The target is a DUF306 domain-containing protein from Cellvibrio, or possibly one domain of it.

Target sequence: MNTRFLLYITIGLMSLTGCAHKNTSTAELVNTYWKLVEIKGTAVAVSDNQREPHMVLNAEQRVAGSDGCNRLMGGYQLSGDSLQFTQMASTRMACLQGASQADLIGVTLPQTARYAIQGEQLELRDASGAIIARFKAVALP

Starting minibinder: DREKLERFLERIREEYPLEDIIKNVEELYELLEEADDNGGIVEIEASDGRRFLLNMYYDDDDDDYNFELFPLRQ

Predicted structure:
């Protein structure tokens, strides 16, 4: 039974969107795998058995990802360099490692007001202009 | 299978205001994967405080897995 759920996600879509990996100057915000590398000034720690904290914003104004423990999902609104996450939701499974980091990610991302991208680096800022998160673009195979 | 998930999503949307929480079949599928890894059950919490229990179970009448969703009281 598990084979049906797993097989349908991984096979068909990656081969159809190969042109985005050629952009070497500035990653696009949308449809990029953003690996979280810093949250509230602290480097993100990822244990061997922990999910990698990340997000992807899709072209339908949805965000999906992980805080390292639970799945994140929600909407976003984008206008120029203004970015706001909306209606965020998460699963609530027991968090064996990285619970405090996951909690910090969950309370921090909704504070986002602006973004900036330099090359493959994404920077989120709150309404006061403080940097609240940094991500790195990761090319998917 | 995708058609089964689409029918489930449509049915629960008629019962609950879920459009902001579970937008599409792809999001539902990811939640069901989490449920499968957790004994068939996962709790979902929205930022507005709404909570739901998603359950995946084997239905003897259908001879297949089926799904249900329950709101949790606040």
């Amino acid at each position: 039974m598990n084979t049906r759920f797993l097989l349908y996600i991984t096979i068909g879509l990656m081969s159809l969107t190969g042109c985005a990996h050629k952009n070497t100057s500035t990653a696009e915000l949308v449809n990029t795998y953003w690996k979280l590398v810093e949250i509230k000034g602290t480097a993100v720690a990822v244990s061997d058995n922990q999910r990698e904290p990340h997000m992807v914003l899709n072209a339908e104004q949805r965000v999906a990802g992980s805080d390292g423990c639970n799945r994140l999902m929600g909407g976003y609104q984008l206008s120029g360099d203004s970015l706001q996450f909306t209606q965020m939701a998460s699963t609530r499974m027991a968090c064996l490692q990285g619970a405090s980091q996951a909690d910090l990610i969950g309370v921090t991302l909704p504070q986002t007001a602006r973004y900036a991208i330099q090359g493959e680096q994404l920077e989120l800022r709150d309404a006061s202009g403080a940097i609240i998160a940094r991500f790195k673009a990761v090319a998917l195979p | 299978d995708r058609e089964k998930l689409e029918r489930f999503l449509e049915r629960i949307r008629e019962e609950y205001p879920l459009e902001d929480i579970i937008k599409n079949v792809e999001e539902l599928y990811e939640l069901l994967e989490e449920a499968d890894d957790n004994g068939g059950i996962v709790e979902i919490e929205a930022s507005d405080g709404r909570r739901f229990l998603l359950n995946m179970y084997y239905d003897d009448d259908d001879d297949d897995y089926n799904f249900e969703l329950f709101p949790l009281r606040q």

Every structure and outcome here is computed by a predictive model, and none has been checked by experiment.

What does E34D do? In the binder's second helix, E34 forms salt bridges with target R51 and R71 and rests against R71 and M93.

Result: The design ranks far better and becomes the running best. D34 keeps the bridge to target R71 and the contact with M93 but lets go of R51. Aspartate carries the same charge on a side chain one carbon shorter, so a compact fit probably matters more here than a second salt bridge.

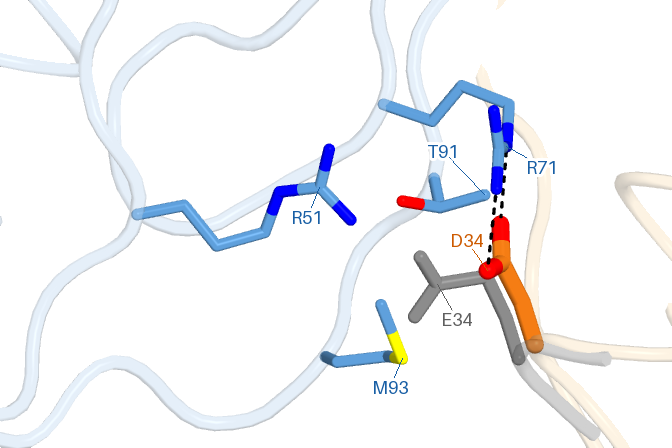
E34D beside target R51, R71, T91 and M93, with the old side chain gray, the new one orange and target residues blue. Only one of the repeated predictions is pictured each time, with dashes for its possible hydrogen bonds; the discussion ignores those that don't recur across predictions.

How does E27R/I44V/E45Y fare? Binder E27, in the second helix, pairs with target R62. On the binder's first strand, I44 grazes target A89, S90 and T91, while E45 makes a backbone hydrogen bond with target S90 and a salt bridge with R92.

Result: It ranks far worse, and the model cannot place the binder reliably. Removing two acidic partners of target arginines is a plausible cause, though no single replacement can be blamed.

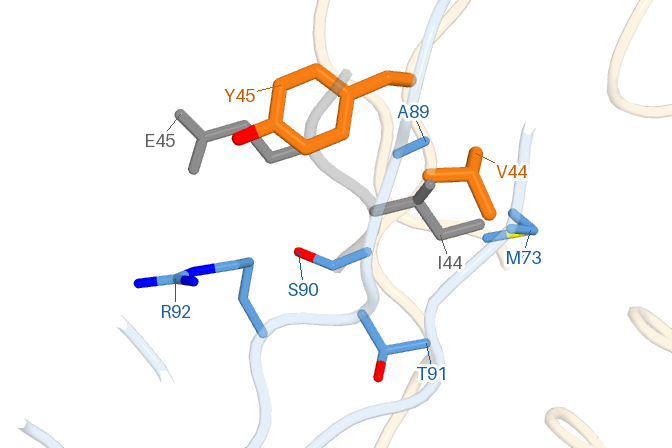
E45Y and I44V, overlaid on the earlier pose, with target M73, A89, S90, T91 and R92.

What about D20Q/D48P? Both positions lie in binder loops near target Q87, which D20 leans on and D48 only brushes.

Result: The pair is expected to hurt badly and is dropped. The binder adopts a different pose, in which neither new residue holds a steady contact. Proline may distort its loop, or the lost negative charges may matter.

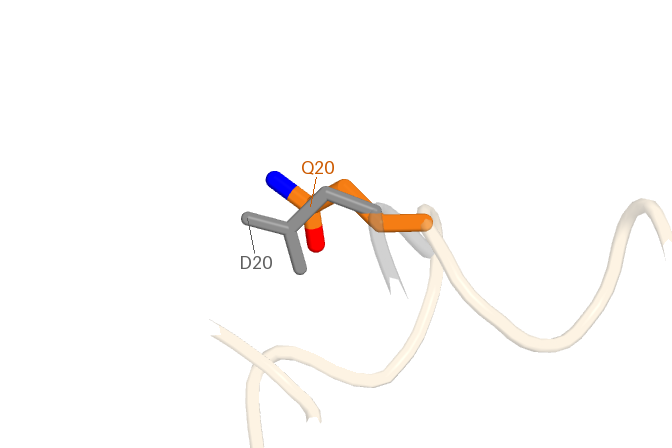
D20Q, with the old binder overlaid on the new pose and no target residue near enough to draw.

Does E30A/A46V change the ranking? In the running best, helix residue E30 lies against target R71 and forms a salt bridge with it. Strand residue A46 skims target M88 and A89.

Result: This design ranks better, and both replacements carry forward. A30 still touches target R71, V46 reaches lightly to Q87 as well, and binder D20 gains a hydrogen bond to target R62 involving the backbone. Alanine suits helices and valine suits strands, so either may help by steadying the binder's shape.

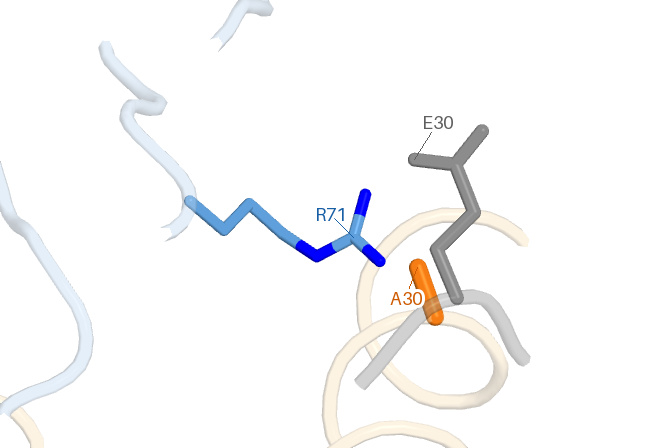
E30A next to target R71.

What happens with E43P? On the first strand, binder E43 sits against target R92, and their backbones share a hydrogen bond.

Result: The replacement is expected to hurt, so E43 stays. P43 keeps both interactions, which leaves the drop unexplained by the contacts.

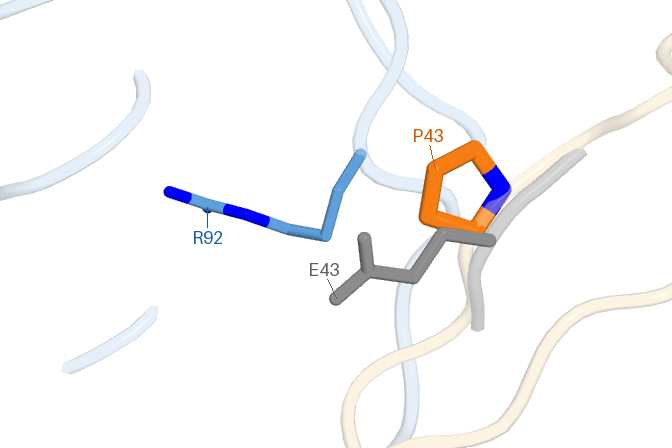
E43P next to target R92.

And D20G? The binder's loop residue D20 touches target Q87 and has that backbone hydrogen bond to R62.

Result: The ranking is about the same, and the running best stands. G20 loses target Q87 but keeps the bond to R62, suggesting that the aspartate side chain is dispensable.

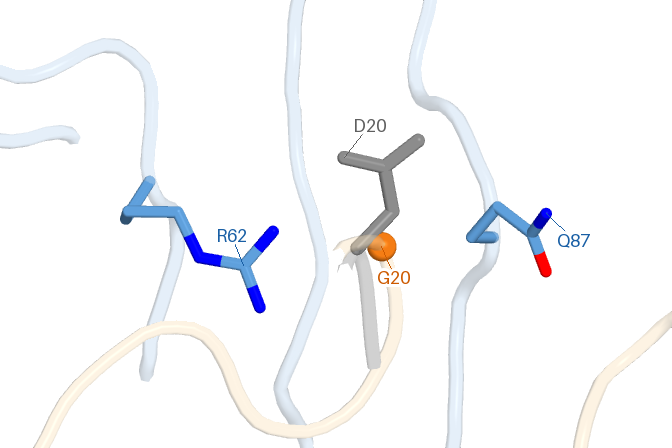
D20G with target R62 and Q87.

How does the combination D20G/I21V/I41S do? Binder D20 and its loop neighbor I21 both make backbone hydrogen bonds to target R62, and D20 also touches Q87. Binder I41, on the first strand, has no lasting contact with the target.

Result: It ranks better and takes over as the running best. Both bonds to target R62 survive, V21 now rests on Q87, and S41 stays out of the interface. Since D20G alone makes little difference, the gain probably involves the other replacements. The smaller valine may seat the loop better, but its effect is not isolated.

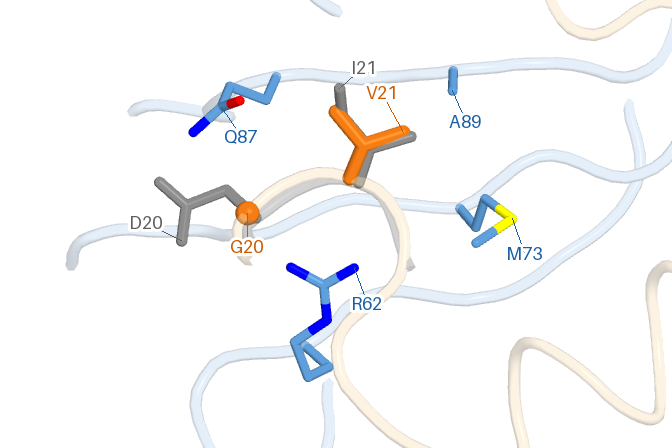
I21V and D20G among target R62, M73, Q87 and A89.

What comes of E43S/I44H/V46M, all on the first strand? Binder E43 pairs with the backbone of target R92, I44 lightly meets target A89 and S90, and V46 now sits against target Q87.

Result: The design ranks far worse and yields no trustworthy pose. Isoleucine and valine branch close to the backbone and favor extended chains, so losing both might unsettle the strand that pairs with the target. There are no reliable contacts to check this against.

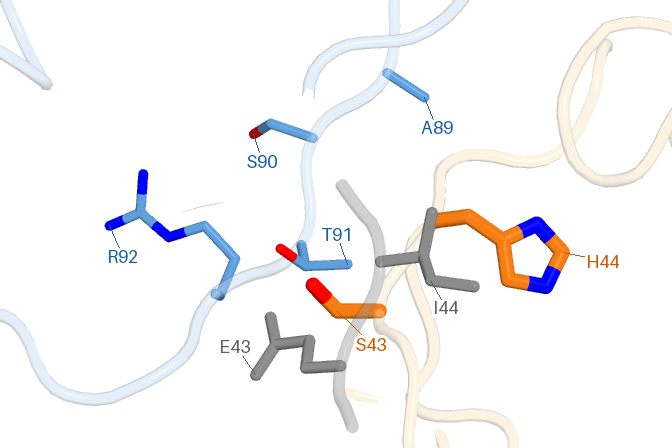
E43S and I44H, overlaid on the earlier pose, with target A89, S90, T91 and R92.

Where does E43R/E45M land? These binder glutamates bond to the backbones of target R92 and S90, respectively. Both touch R92, and E45 also pairs with its charge.

Result: Far worse than the running best. The backbone bonds persist, but the salt bridge goes, as do contacts from binder D34, V42 and R50 to target T91, M93 and Q87, respectively. Removing two acids and adding a positive charge beside target R92 probably makes a poor electrostatic match, which backbone pairing cannot offset.

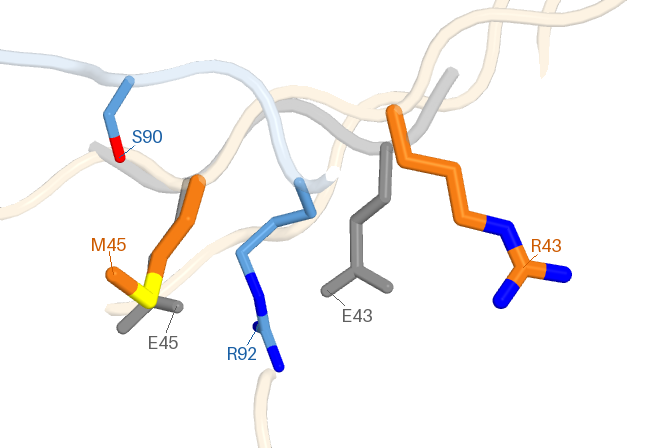
E45M and E43R with target S90 and R92.

What is the effect of R50L? From the binder's second strand, R50 hydrogen-bonds to target Q87.

Result: Leucine ranks worse and is not kept. L50 has no steady hold on the target, and binder V46 loses its contact with Q87 too. A leucine side chain cannot donate a hydrogen bond, so arginine's long polar reach likely helps secure this edge of the interface.

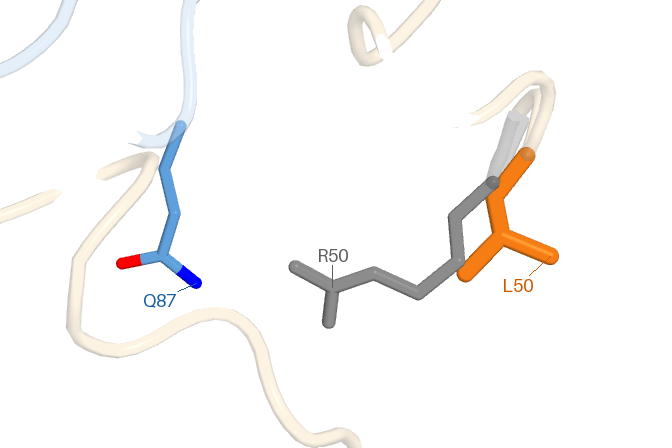
R50L near target Q87.

How about V21L/N38D/V46E? Binder V21 and V46 both touch target Q87, and V21 has a backbone hydrogen bond to target R62. In the second helix, binder N38 lies against target M93.

Result: These replacements are expected to hurt considerably. The pose shifts, with L21 moving onto target A89, D38 just skimming M93 and E46 grazing M88 and A89. Binder D34 gains a salt bridge to target R51 but leaves T91, while binder S47 and R50 lose hydrogen bonds to target M88 and Q87. The bulkier leucine or the new charges may push the binder out of its seat.

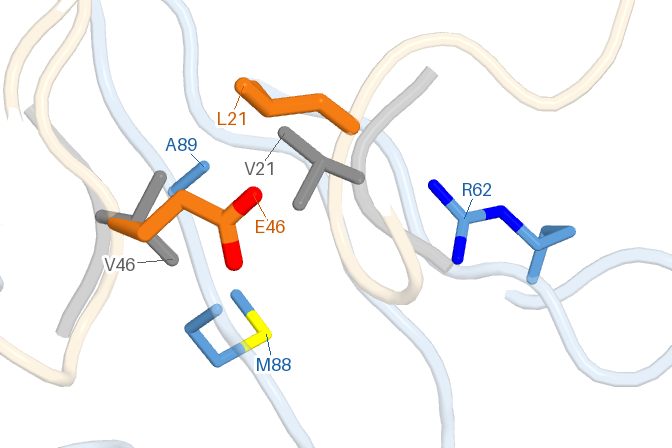
V21L and V46E with target R62, M88 and A89, the old binder overlaid on the new pose.

What does I44L/Y65F bring? Binder I44 makes only glancing contact with target A89 and S90, and Y65, on the binder's third strand, has no consistent target partner.

Result: There is no real change, and neither replacement is adopted. L44 sits more fully against target A89 and S90, while F65 remains uninvolved. Position 44 seems to accept a similar hydrophobic side chain, with no evident reward for the closer packing.

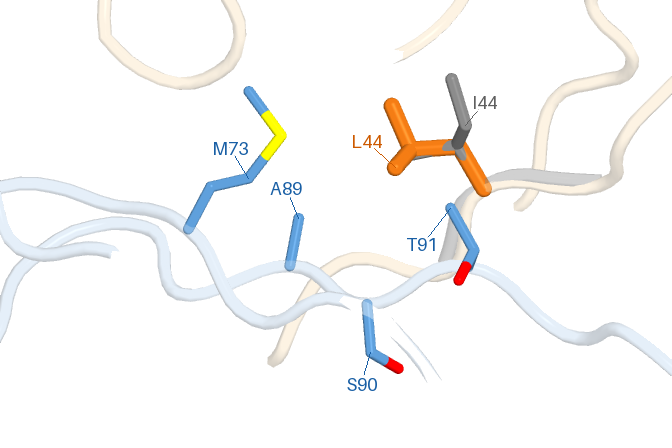
I44L among target M73, A89, S90 and T91.

How does V21I/A30E/D34A compare? Binder V21 engages target R62 and Q87, and A30 touches target R71. Binder D34 bridges to that same arginine while nestling against target T91 and M93.

Result: It ranks worse. Binder E30 and E33 both form salt bridges with target R71, and A34 touches R71 and M93. However, I21 makes only faint contacts, and binder V46 and R50 lose target Q87. New charge pairs apparently cannot make up for losing D34, loosening the loop, or both.

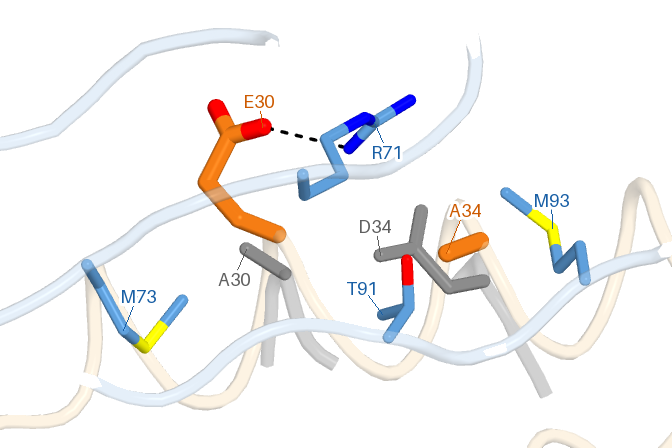
D34A and A30E with target R71, M73, T91 and M93.

What follows from K23I/E27I/E45Q? The binder's loop residue K23 leans on target R62, with which E27 forms a salt bridge. Binder E45 bridges to target R92 and bonds to the backbone of S90.

Result: The set ranks far worse, with no dependable placement of the binder. Glutamine nearly matches glutamate in shape but lacks its charge. As with E27R/I44V/E45Y, both acids disappear together, which points to their salt bridges without showing which matters more.

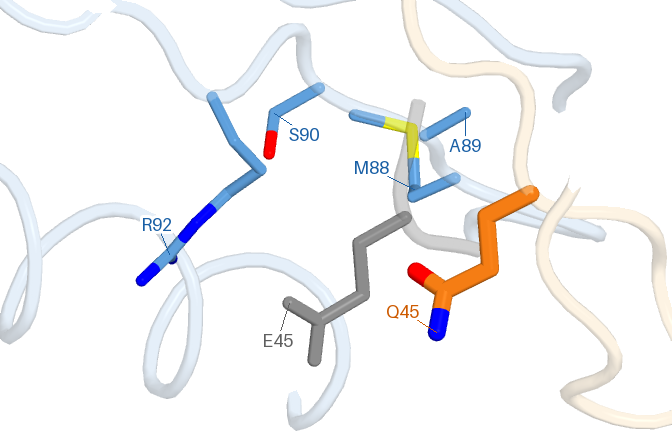
E45Q, overlaid on the earlier pose, with target M88, A89, S90 and R92.

What about K23A/E43P? Binder K23 rests on target R62, and binder E43 meets target R92 through packing and a backbone hydrogen bond.

Result: The design ranks about level with the running best, which stays. A23 and P43 preserve those contacts, although binder V46 and R50 lose target Q87. E43P ranks worse on its own in an earlier design, so K23A or the intervening replacements may compensate, but the contacts do not reveal how.

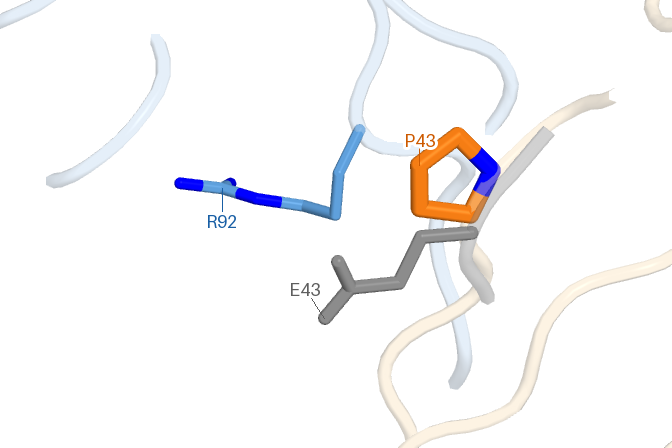
E43P alongside target R92.

What if A30E/D34E/V46A restores three starting residues? Binder A30 touches target R71, D34 engages target R71, T91 and M93, and V46 lies against target Q87.

Result: The reversal is expected to hurt greatly. E30 bridges to target R71 and E34 to both R51 and R71, yet position 34 no longer meets T91 or M93. Binder A46 and R50 are off target Q87, V21 loses its bond to target R62, and E27 leaves target M73. As with E34D, close fit seems to outweigh extra salt bridges.

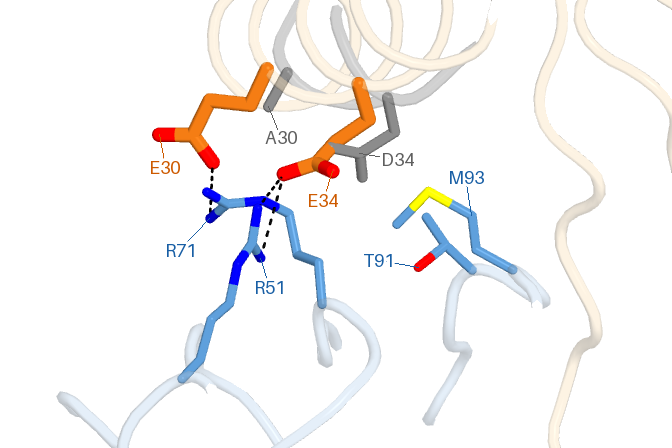
D34E and A30E with target R51, R71, T91 and M93.

How does V42A/S47N turn out? On the first strand, binder V42 sits against target T91 and M93. In the following loop, S47 touches target M88 and hydrogen-bonds to its backbone through both main chain and side chain.

Result: The pair ranks worse and is set aside. A42 makes no steady contact, and N47 keeps the packing and main-chain bond with target M88 but loses the side-chain bond. Alanine is probably too short, and asparagine may not match the placement of serine's hydroxyl. Either could explain the drop.

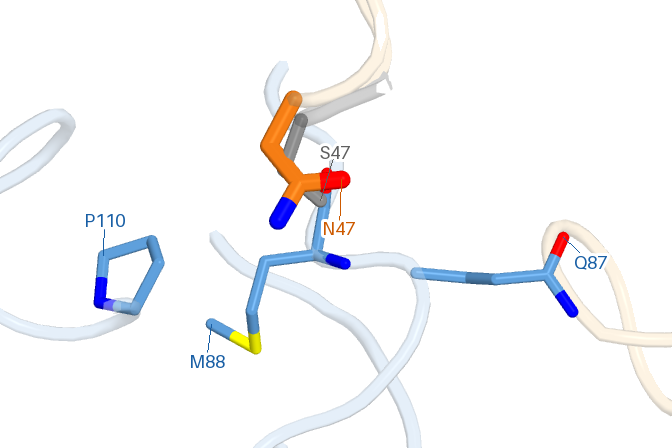
S47N with target Q87, M88 and P110.

The overall best design is D20G/I21V/E30A/E34D/I41S/A46V, which ranks far better than the start and has a confidently predicted interface.

Final sequence: DREKLERFLERIREEYPLEGVIKNVEELYALLEDADDNGGSVEIEVSDGRRFLLNMYYDDDDDDYNFELFPLRQ

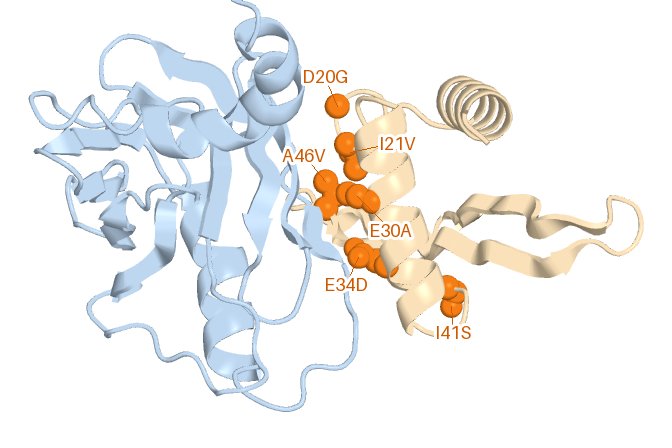
The whole final complex, with the target pale blue, the binder pale orange and side chains that differ from the start as orange spheres.

For this target, the predictions favor a binder whose backbone at positions 43, 45 and 47 pairs with target R92, S90 and M88. They also favor well-placed acids: binder E27 for target R62, E45 for target R92 and the short D34 for target R71. Aspartate in place of glutamate at 34 is the one gain traced to a single replacement.

Around these anchors, the preferred model sets binder L31 against target M73, V42 against T91 and M93, and N38 against M93. Compact valines at binder positions 21 and 46 meet target Q87, while binder R50 and S47 supply side-chain hydrogen bonds. Small residues suffice at 20 and 30, and either isoleucine or leucine fits at 44.

The predictions argue against stripping the acids that face target R62 and R92, putting leucine at binder position 50, or trading snug packing for more salt bridges near target R51 and R71. Longer side chains at binder positions 21 and 46 also call for caution, although that evidence comes only from combined replacements.